# Nanobody mutations against a helix-turn-helix DNA binding domain protein

Target sequence: MPTMTAVATNSPLPTHAKKLTAGQVAELFGVRVETVRRWADAGKIPCTRTLGGDRRFDPAMVQRILHEAAAA

Starting nanobody, numbered sequentially: EVQLVESGGGLVQPGGSLTLSCAASGSTDGILRMAWYRQAPGKKRELVAGILINGITKYADSVKGRFTISRDNAKNSVYLQMNSLRAEDTAVYYCAVLDIGAPEPDHWGQGTLVTVSS

Structure prediction before any mutation:
Amino acid sequence: MPTMTAVATNSPLPTHAKKLTAGQVAELFGVRVETVRRWADAGKIPCTRTLGGDRRFDPAMVQRILHEAAAA
Amino acid sequence: EVQLVESGGGLVQPGGSLTLSCAASGSTDGILRMAWYRQAPGKKRELVAGILINGITKYADSVKGRFTISRDNAKNSVYLQMNSLRAEDTAVYYCAVLDIGAPEPDHWGQGTLVTVSS
Repeated sequence: MPTMTAVATNSPLPTHAKKLTAGQVAELFGVRVETVRRWADAGKIPCTRTLGGDRRFDPAMVQRILHEAAAA
Repeated sequence: EVQLVESGGGLVQPGGSLTLSCAASGSTDGILRMAWYRQAPGKKRELVAGILINGITKYADSVKGRFTISRDNAKNSVYLQMNSLRAEDTAVYYCAVLDIGAPEPDHWGQGTLVTVSS
């Protein structure tokens, strides 16, 4: 008799799959993650929250900010 | 609110050097870019050099190879080393800050005069 082994597959929590984490934003700006969190908490860079409470950032918005700052 | 204090301007002979300094104080947590602009009499204000918080720099073509911008993030300060100065560099130099999320520089210093003359 074959023994059926159930493998629990935990799907990741729903996220905005094309959005960036605070850590990914920090890497793009070359800053610490704490800096990105402070920017978000001060309302200076918009973000959304996942169901788990993690911050998510629109990559197009982040790239626009970087490009405009560099070009100015 | 951010306050910017410039220093280092003055009179210098052609070929000489100056270092400009600008210190930011107040609500500095959101500073993304610090830059130097200049305005000569009868001319529009122009970007001289800018530096992002991550160290990426940009220079006006007219100053490349002669001017170097640097910043000290811990001191919220930016510096402009100006070498091989020419008469056409004569201008009031302004420190400017671009805050994250702002569409254009939103804080400006009072300006410091640089005069390059024999």

All structures, and all judgments of whether a mutation strengthened, weakened or maintained binding, were computed rather than measured.

## Aspartate 106 to asparagine

Binder Asp106, in CDR3, had no stable contact with the target. With this mutation, the binder was predicted to bind more readily, and the mutant became the running best. Asn106 also made no lasting contact, and the salt bridge from binder Asp99 to target Lys44 disappeared. The mutation removed a negative charge, but the contacts did not explain the gain.

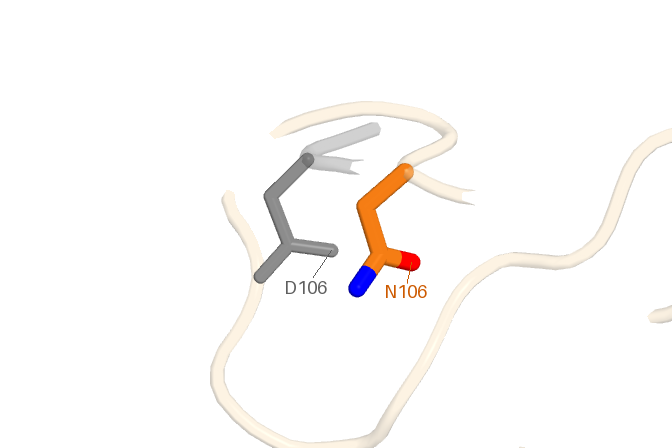
Aspartate 106 to asparagine, with the old side chain gray and the new one orange; target residues, blue in close-ups, are too distant to appear. Only one of the repeated predictions is pictured each time, with dashes for its possible hydrogen bonds; the description keeps to bonds found in a majority of the models.

## Leucine 32 to phenylalanine, arginine 33 to histidine, leucine 52 to isoleucine, isoleucine 100 to valine

In CDR1, Leu32 touched target Phe29 and Ala69, and Arg33 hydrogen-bonded to the backbone of target Ala72. CDR2 Leu52 lay against target Ala69 and Ala70, and CDR3 Ile100 against target Phe29, Trp39, Lys44 and Ile65. If these mutations were made, the prediction indicated, binding would be compromised. Phe32 additionally reached target Trp39 and Ile65, but His33 lacked the hydrogen bond and Ile52 lost target Ala70, which may have outweighed the added packing.

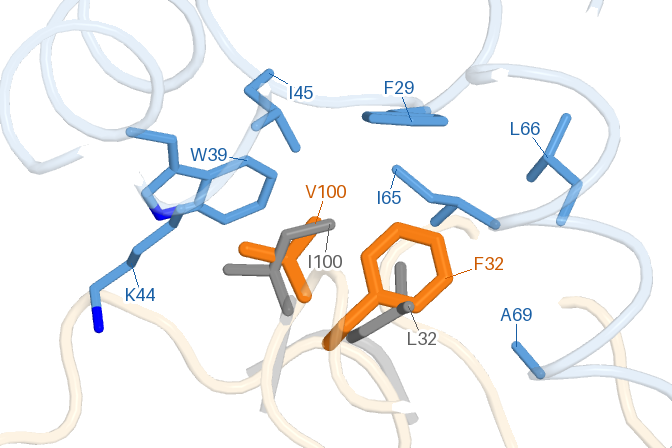
Isoleucine 100 to valine and leucine 32 to phenylalanine, with target Phe29, Trp39 and Ile65.

## Isoleucine 53 to glycine

CDR2 Ile53 rested on target Val31. Predicted binding under this mutation was roughly preserved, and the running best stood. Gly53 only grazed target Phe29 and Gly30, but binder Asn54 gained a backbone-to-backbone hydrogen bond with target Phe29, possibly compensating for the missing side chain.

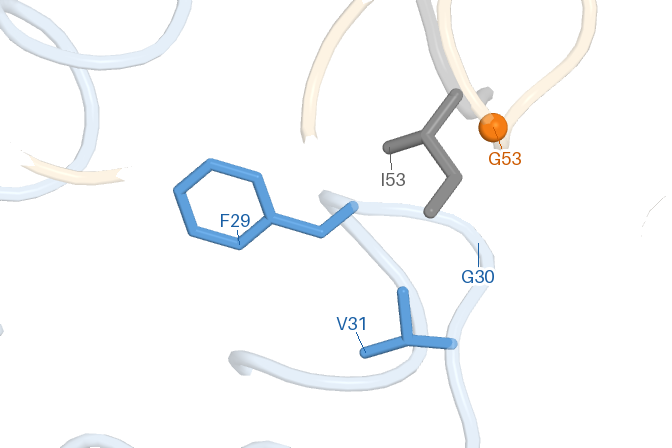
Isoleucine 53 to glycine, with target Phe29, Gly30 and Val31.

## Aspartate 29 to tryptophan, glycine 30 to tyrosine, leucine 98 to tyrosine, isoleucine 100 to valine

In CDR1, Asp29 formed a salt bridge with target Arg38, and Gly30 brushed target Trp39. In CDR3, Leu98 touched target Ala69, and Ile100 the patch around target Trp39. So mutated, the binder was predicted to bind less readily. All three new aromatic residues found packing partners, but the salt bridge vanished and Val100 lost target Phe29 and Ile65. Extra bulk apparently did not replace those interactions.

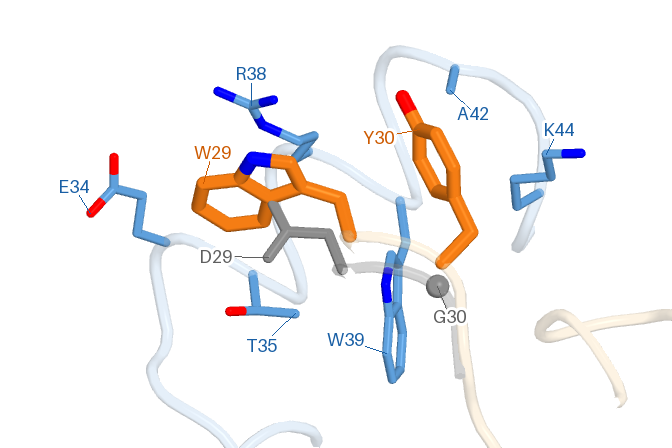
Aspartate 29 to tryptophan and glycine 30 to tyrosine, with target Arg38, Trp39 and Lys44.

## Aspartate 29 to tyrosine, leucine 32 to phenylalanine, arginine 33 to lysine, leucine 98 to glycine

Binder Asp29 and Arg33 engaged target Arg38 and Ala72, respectively, and both leucines touched target Ala69. Were these mutations made, binding would be expected to suffer. Tyr29 traded the salt bridge for a hydrogen bond to target Thr35, Phe32 left target Ala69, and Lys33 and Gly98 held no stable contacts. A looser grip on the target's C-terminal end may have contributed.

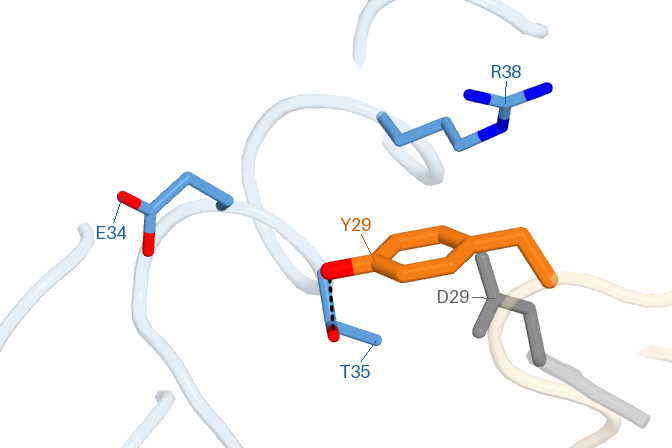
Aspartate 29 to tyrosine, with target Glu34, Thr35 and Arg38.

## Leucine 52 to valine, asparagine 54 to isoleucine, isoleucine 100 to valine

Binder Leu52 and Ile100 supplied nonpolar packing, while CDR2 Asn54 touched target Phe29 and hydrogen-bonded to the backbone of target Leu28. Modelled binding under these mutations was severely impaired. No reliable complex emerged, although isoleucine's inability to form a side-chain hydrogen bond and the shorter reach of both valines were plausible causes.

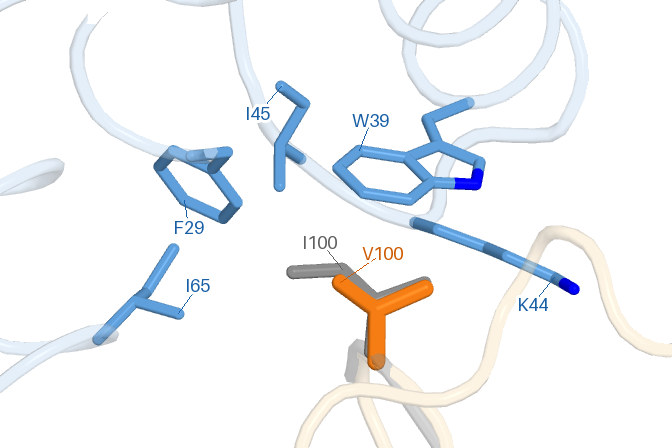
Isoleucine 100 to valine, with target Phe29, Trp39 and Lys44.

## Glycine 30 to serine, arginine 33 to aspartate, isoleucine 100 to valine, alanine 102 to phenylalanine

Binder Gly30 and Ile100 bordered target Trp39, Arg33 held target Ala72, and CDR3 Ala102 had no regular partner. Carrying these mutations, the binder was predicted to bind far less readily. Its placement was uncertain. Charge reversal at position 33 may have mattered, since aspartate cannot donate hydrogen bonds to backbone oxygens.

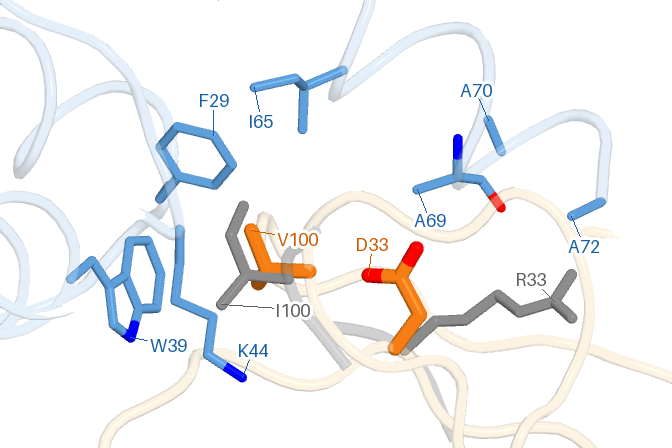
Isoleucine 100 to valine and arginine 33 to aspartate, overlaid on the earlier pose, with target Trp39 and Ala72.

## Leucine 52 to phenylalanine, isoleucine 100 to leucine, glycine 101 to aspartate

Binder Leu52 met target Ala69 and Ala70, Ile100 covered the target's Trp39 patch, and CDR3 Gly101 skimmed target Lys44. If these mutations were introduced, binding would be expected to weaken greatly. The complex could not be modelled with confidence; crowding by Phe52 or lost loop flexibility at position 101 were possible reasons.

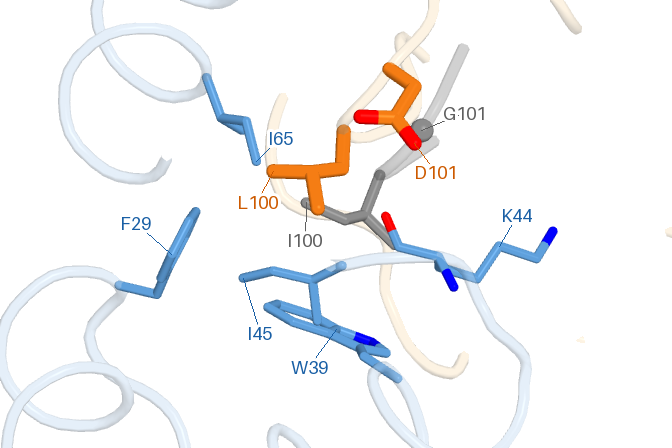
Isoleucine 100 to leucine and glycine 101 to aspartate, overlaid on the earlier pose, with target Trp39 and Lys44.

## Isoleucine 53 to glycine, isoleucine 100 to leucine, proline 103 to threonine

Binder Ile53 touched target Val31, Ile100 occupied the target's Trp39 patch, and CDR3 Pro103 made no persistent contact. Predicted binding under these mutations was improved, and all three entered the running best. Leu100 kept target Trp39, Lys44 and Ile65, and binder Asn54 again gained its backbone bond to target Phe29. Binder Leu32 reached target Trp39, although it and Leu98 left target Ala69. Because Gly53 alone had been neutral, the gain probably involved the CDR3 mutations, though Thr103 found no partner.

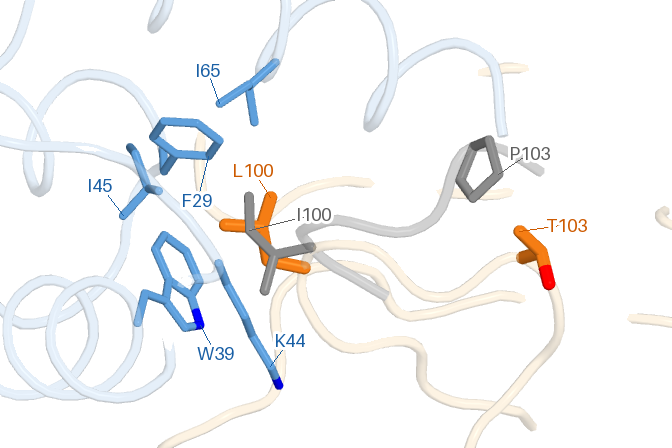
Isoleucine 100 to leucine and proline 103 to threonine, with target Trp39, Lys44 and Ile65.

## Aspartate 29 to glutamate, leucine 32 to aspartate, glycine 53 to proline, asparagine 54 to glutamine

The backbone of binder Asp29 now bonded to target Thr35, Leu32 touched target Phe29 and Trp39, and Gly53 and Asn54 lay along target residues 28–30. With these mutations, the binder was predicted to bind much less readily. No dependable arrangement was found. Asp32 may have put a charge against aromatic rings, while Pro53 and Gln54 could have disturbed the hydrogen-bond geometry of CDR2.

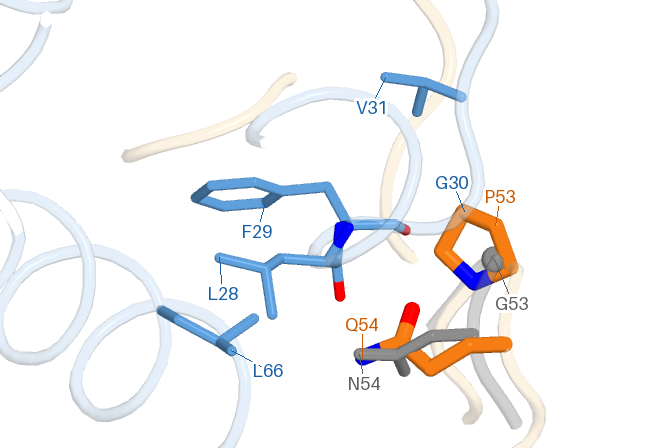
Asparagine 54 to glutamine and glycine 53 to proline, overlaid on the earlier pose, with target Leu28 and Phe29.

## Leucine 32 to tyrosine, leucine 98 to methionine, leucine 100 to valine, alanine 102 to arginine

Binder Leu32 and Leu100 both touched target Trp39, whereas Leu98 and Ala102 lacked stable contacts. If these mutations were made, the prediction indicated, binding would be greatly improved, so this mutant became the running best.

Tyr32 lay against target Phe29, Trp39 and Leu66 and hydrogen-bonded to the Phe29 backbone. Met98 reached target Ala69 and Ala72, Val100 touched target Phe29, Trp39 and Lys44, and Arg102 remained unengaged. Binder Arg33 added a bond to the backbone of target Ala69, and Thr103 met target Glu68. Tyrosine plausibly suited a nonpolar patch edged by exposed backbone, and flexible methionine the helix end, but no mutation's share was isolated.

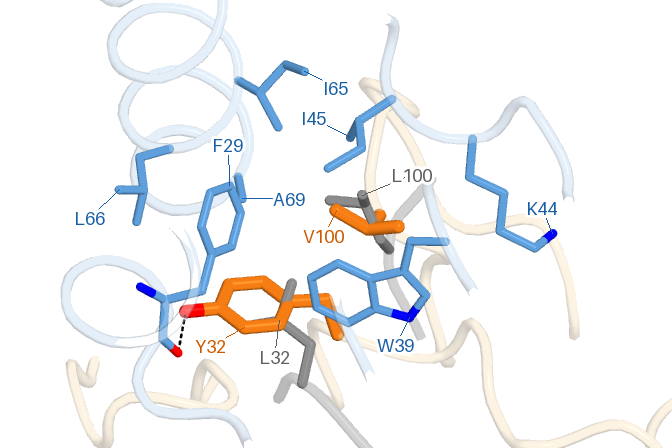
Leucine 32 to tyrosine and leucine 100 to valine, with target Phe29, Trp39, Lys44 and Leu66.

## Arginine 33 to lysine, glycine 53 to phenylalanine, aspartate 99 to asparagine, valine 100 to alanine

Binder Arg33 bonded to target Ala69 and Ala72, Gly53 grazed target Phe29, Asp99 again paired with target Lys44, and Val100 met the target's aromatic patch. Computed binding under these mutations was sharply impaired. The binder could not be placed reliably. Neutralizing Asp99 and trimming Val100 may have weakened the hold around target Lys44.

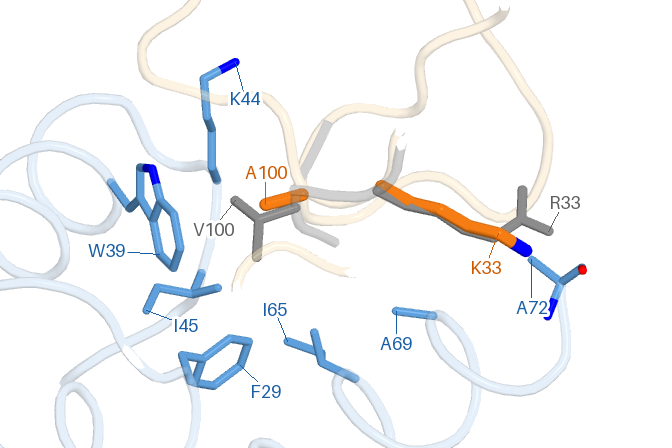
Valine 100 to alanine and arginine 33 to lysine, overlaid on the earlier pose, with target Trp39 and Ala72.

## Arginine 33 to valine, asparagine 54 to valine, methionine 98 to tyrosine

Binder Arg33 and Asn54 both hydrogen-bonded to the target's backbone, and Met98 rested on target Ala69 and Ala72. Thus altered, the binder was predicted to bind far less readily. Its contacts were unresolved, but valine side chains cannot form such bonds, which probably contributed.

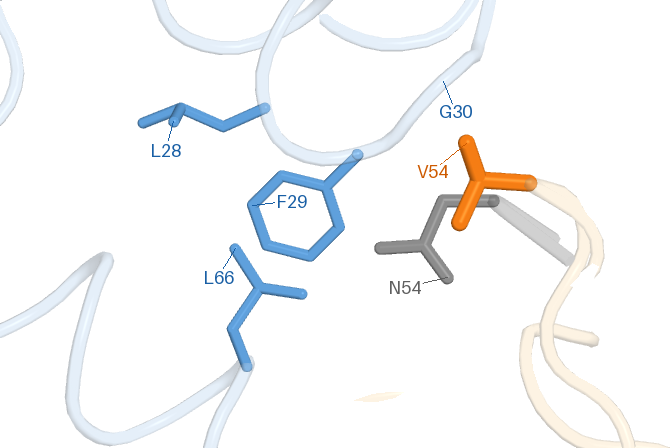
Asparagine 54 to valine, overlaid on the earlier pose, with target Leu28 and Phe29.

## Lysine 58 to aspartate

CDR2 Lys58 hydrogen-bonded to the backbone of target Ala71. Were this mutation made, binding would be expected to be severely compromised. This change alone left no convincing complex, suggesting that the backbone oxygens at the target's C-terminal end favored a long, positive donor over a short acid.

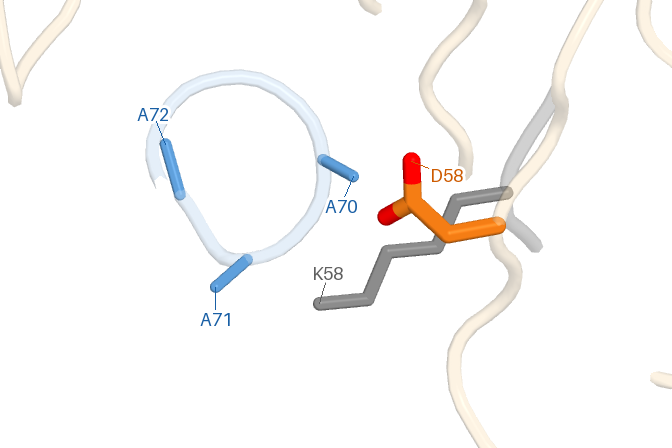
Lysine 58 to aspartate, with target Ala70, Ala71 and Ala72.

## Aspartate 29 to arginine, tyrosine 32 to asparagine, arginine 33 to lysine, threonine 103 to asparagine

Binder Asp29 paired with target Arg38, Tyr32 covered the aromatic patch, and Arg33 and Thr103 engaged the target's C-terminal end. Predicted binding under these mutations was greatly impaired. Arg29 brought a like charge near target Arg38, and Asn32 retained only packing with target Phe29. Lys33 kept both backbone bonds, while Asn103 lost target Glu68. Repulsion and reduced packing were the likely costs.

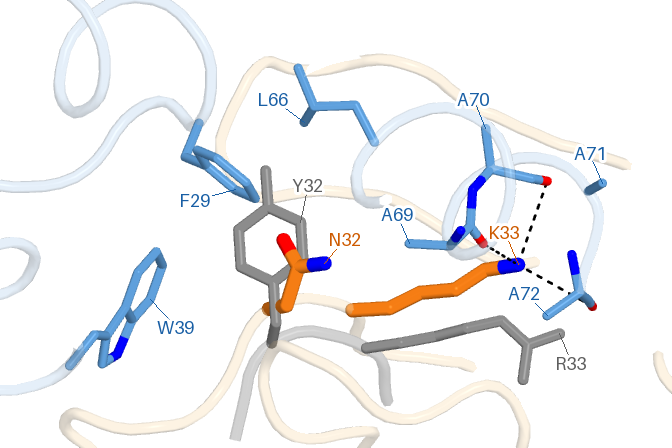
Tyrosine 32 to asparagine and arginine 33 to lysine, with target Phe29, Trp39 and Ala72.

## Glutamate 104 to arginine

CDR3 Glu104 had no lasting target contact. With this mutation, the binder was predicted to bind about as before, and the running best was retained. Arg104 was equally unengaged, which probably explained the tolerance, although binder Val100 gained contact with target Ile45.

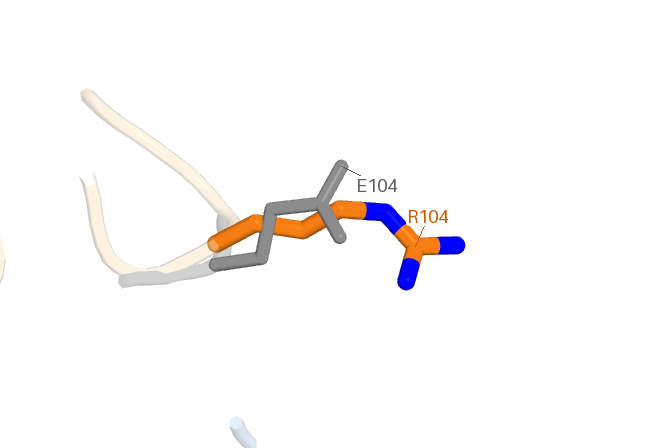
Glutamate 104 to arginine, with no target residue near enough to draw.

## Glycine 30 to serine, tyrosine 32 to asparagine, arginine 33 to valine

Binder Gly30 brushed target Trp39 and Lys44, while Tyr32 and Arg33 combined packing with bonds to the target's backbone. If these mutations were made, binding would be expected to fall steeply. No trustworthy complex resulted, perhaps because CDR1 lost its aromatic ring and its positive donor together.

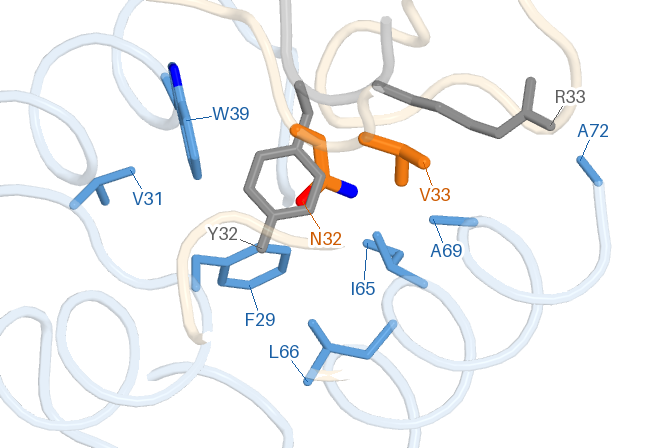
Tyrosine 32 to asparagine and arginine 33 to valine, overlaid on the earlier pose, with target Phe29, Trp39 and Ala72.

## The final design and the target's preferences

The overall best carried Tyr32, Gly53, Met98, Val100, Arg102, Thr103 and Asn106, and was predicted to bind far better than the starting nanobody.

Final sequence: EVQLVESGGGLVQPGGSLTLSCAASGSTDGIYRMAWYRQAPGKKRELVAGILGNGITKYADSVKGRFTISRDNAKNSVYLQMNSLRAEDTAVYYCAVMDVGRTEPNHWGQGTLVTVSS

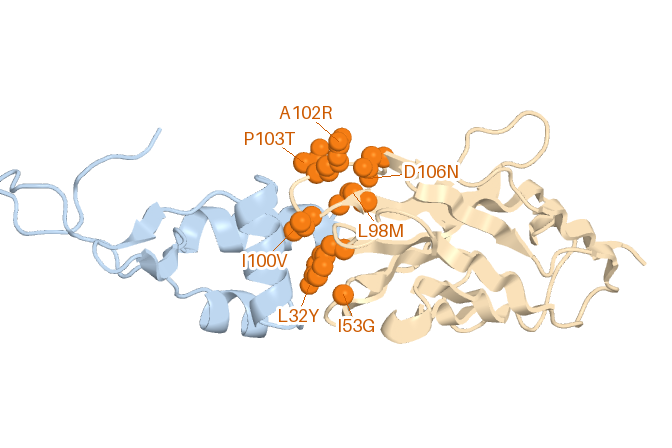
The final complex, with the target pale blue, the binder pale orange and mutated side chains as orange spheres.

The predictions favored covering target Phe29 and Trp39 with tyrosine at binder position 32 and a branched aliphatic residue at 100, where isoleucine, leucine and valine each served in a running best. At the target's alanine-rich end, they favored nonpolar Leu52 and Met98 alongside the positive donors Arg33 and Lys58. Binder Asn54 supplied a bond to the backbone of target Leu28, and binder Asp29 and Asp99 complemented target Arg38 and Lys44.

The predictions most directly disfavored aspartate at binder position 58. More tentatively, because these mutations came in groups, they argued against arginine or aromatics at 29, small polar residues at 32, and replacing Arg33, Leu52 or Asn54.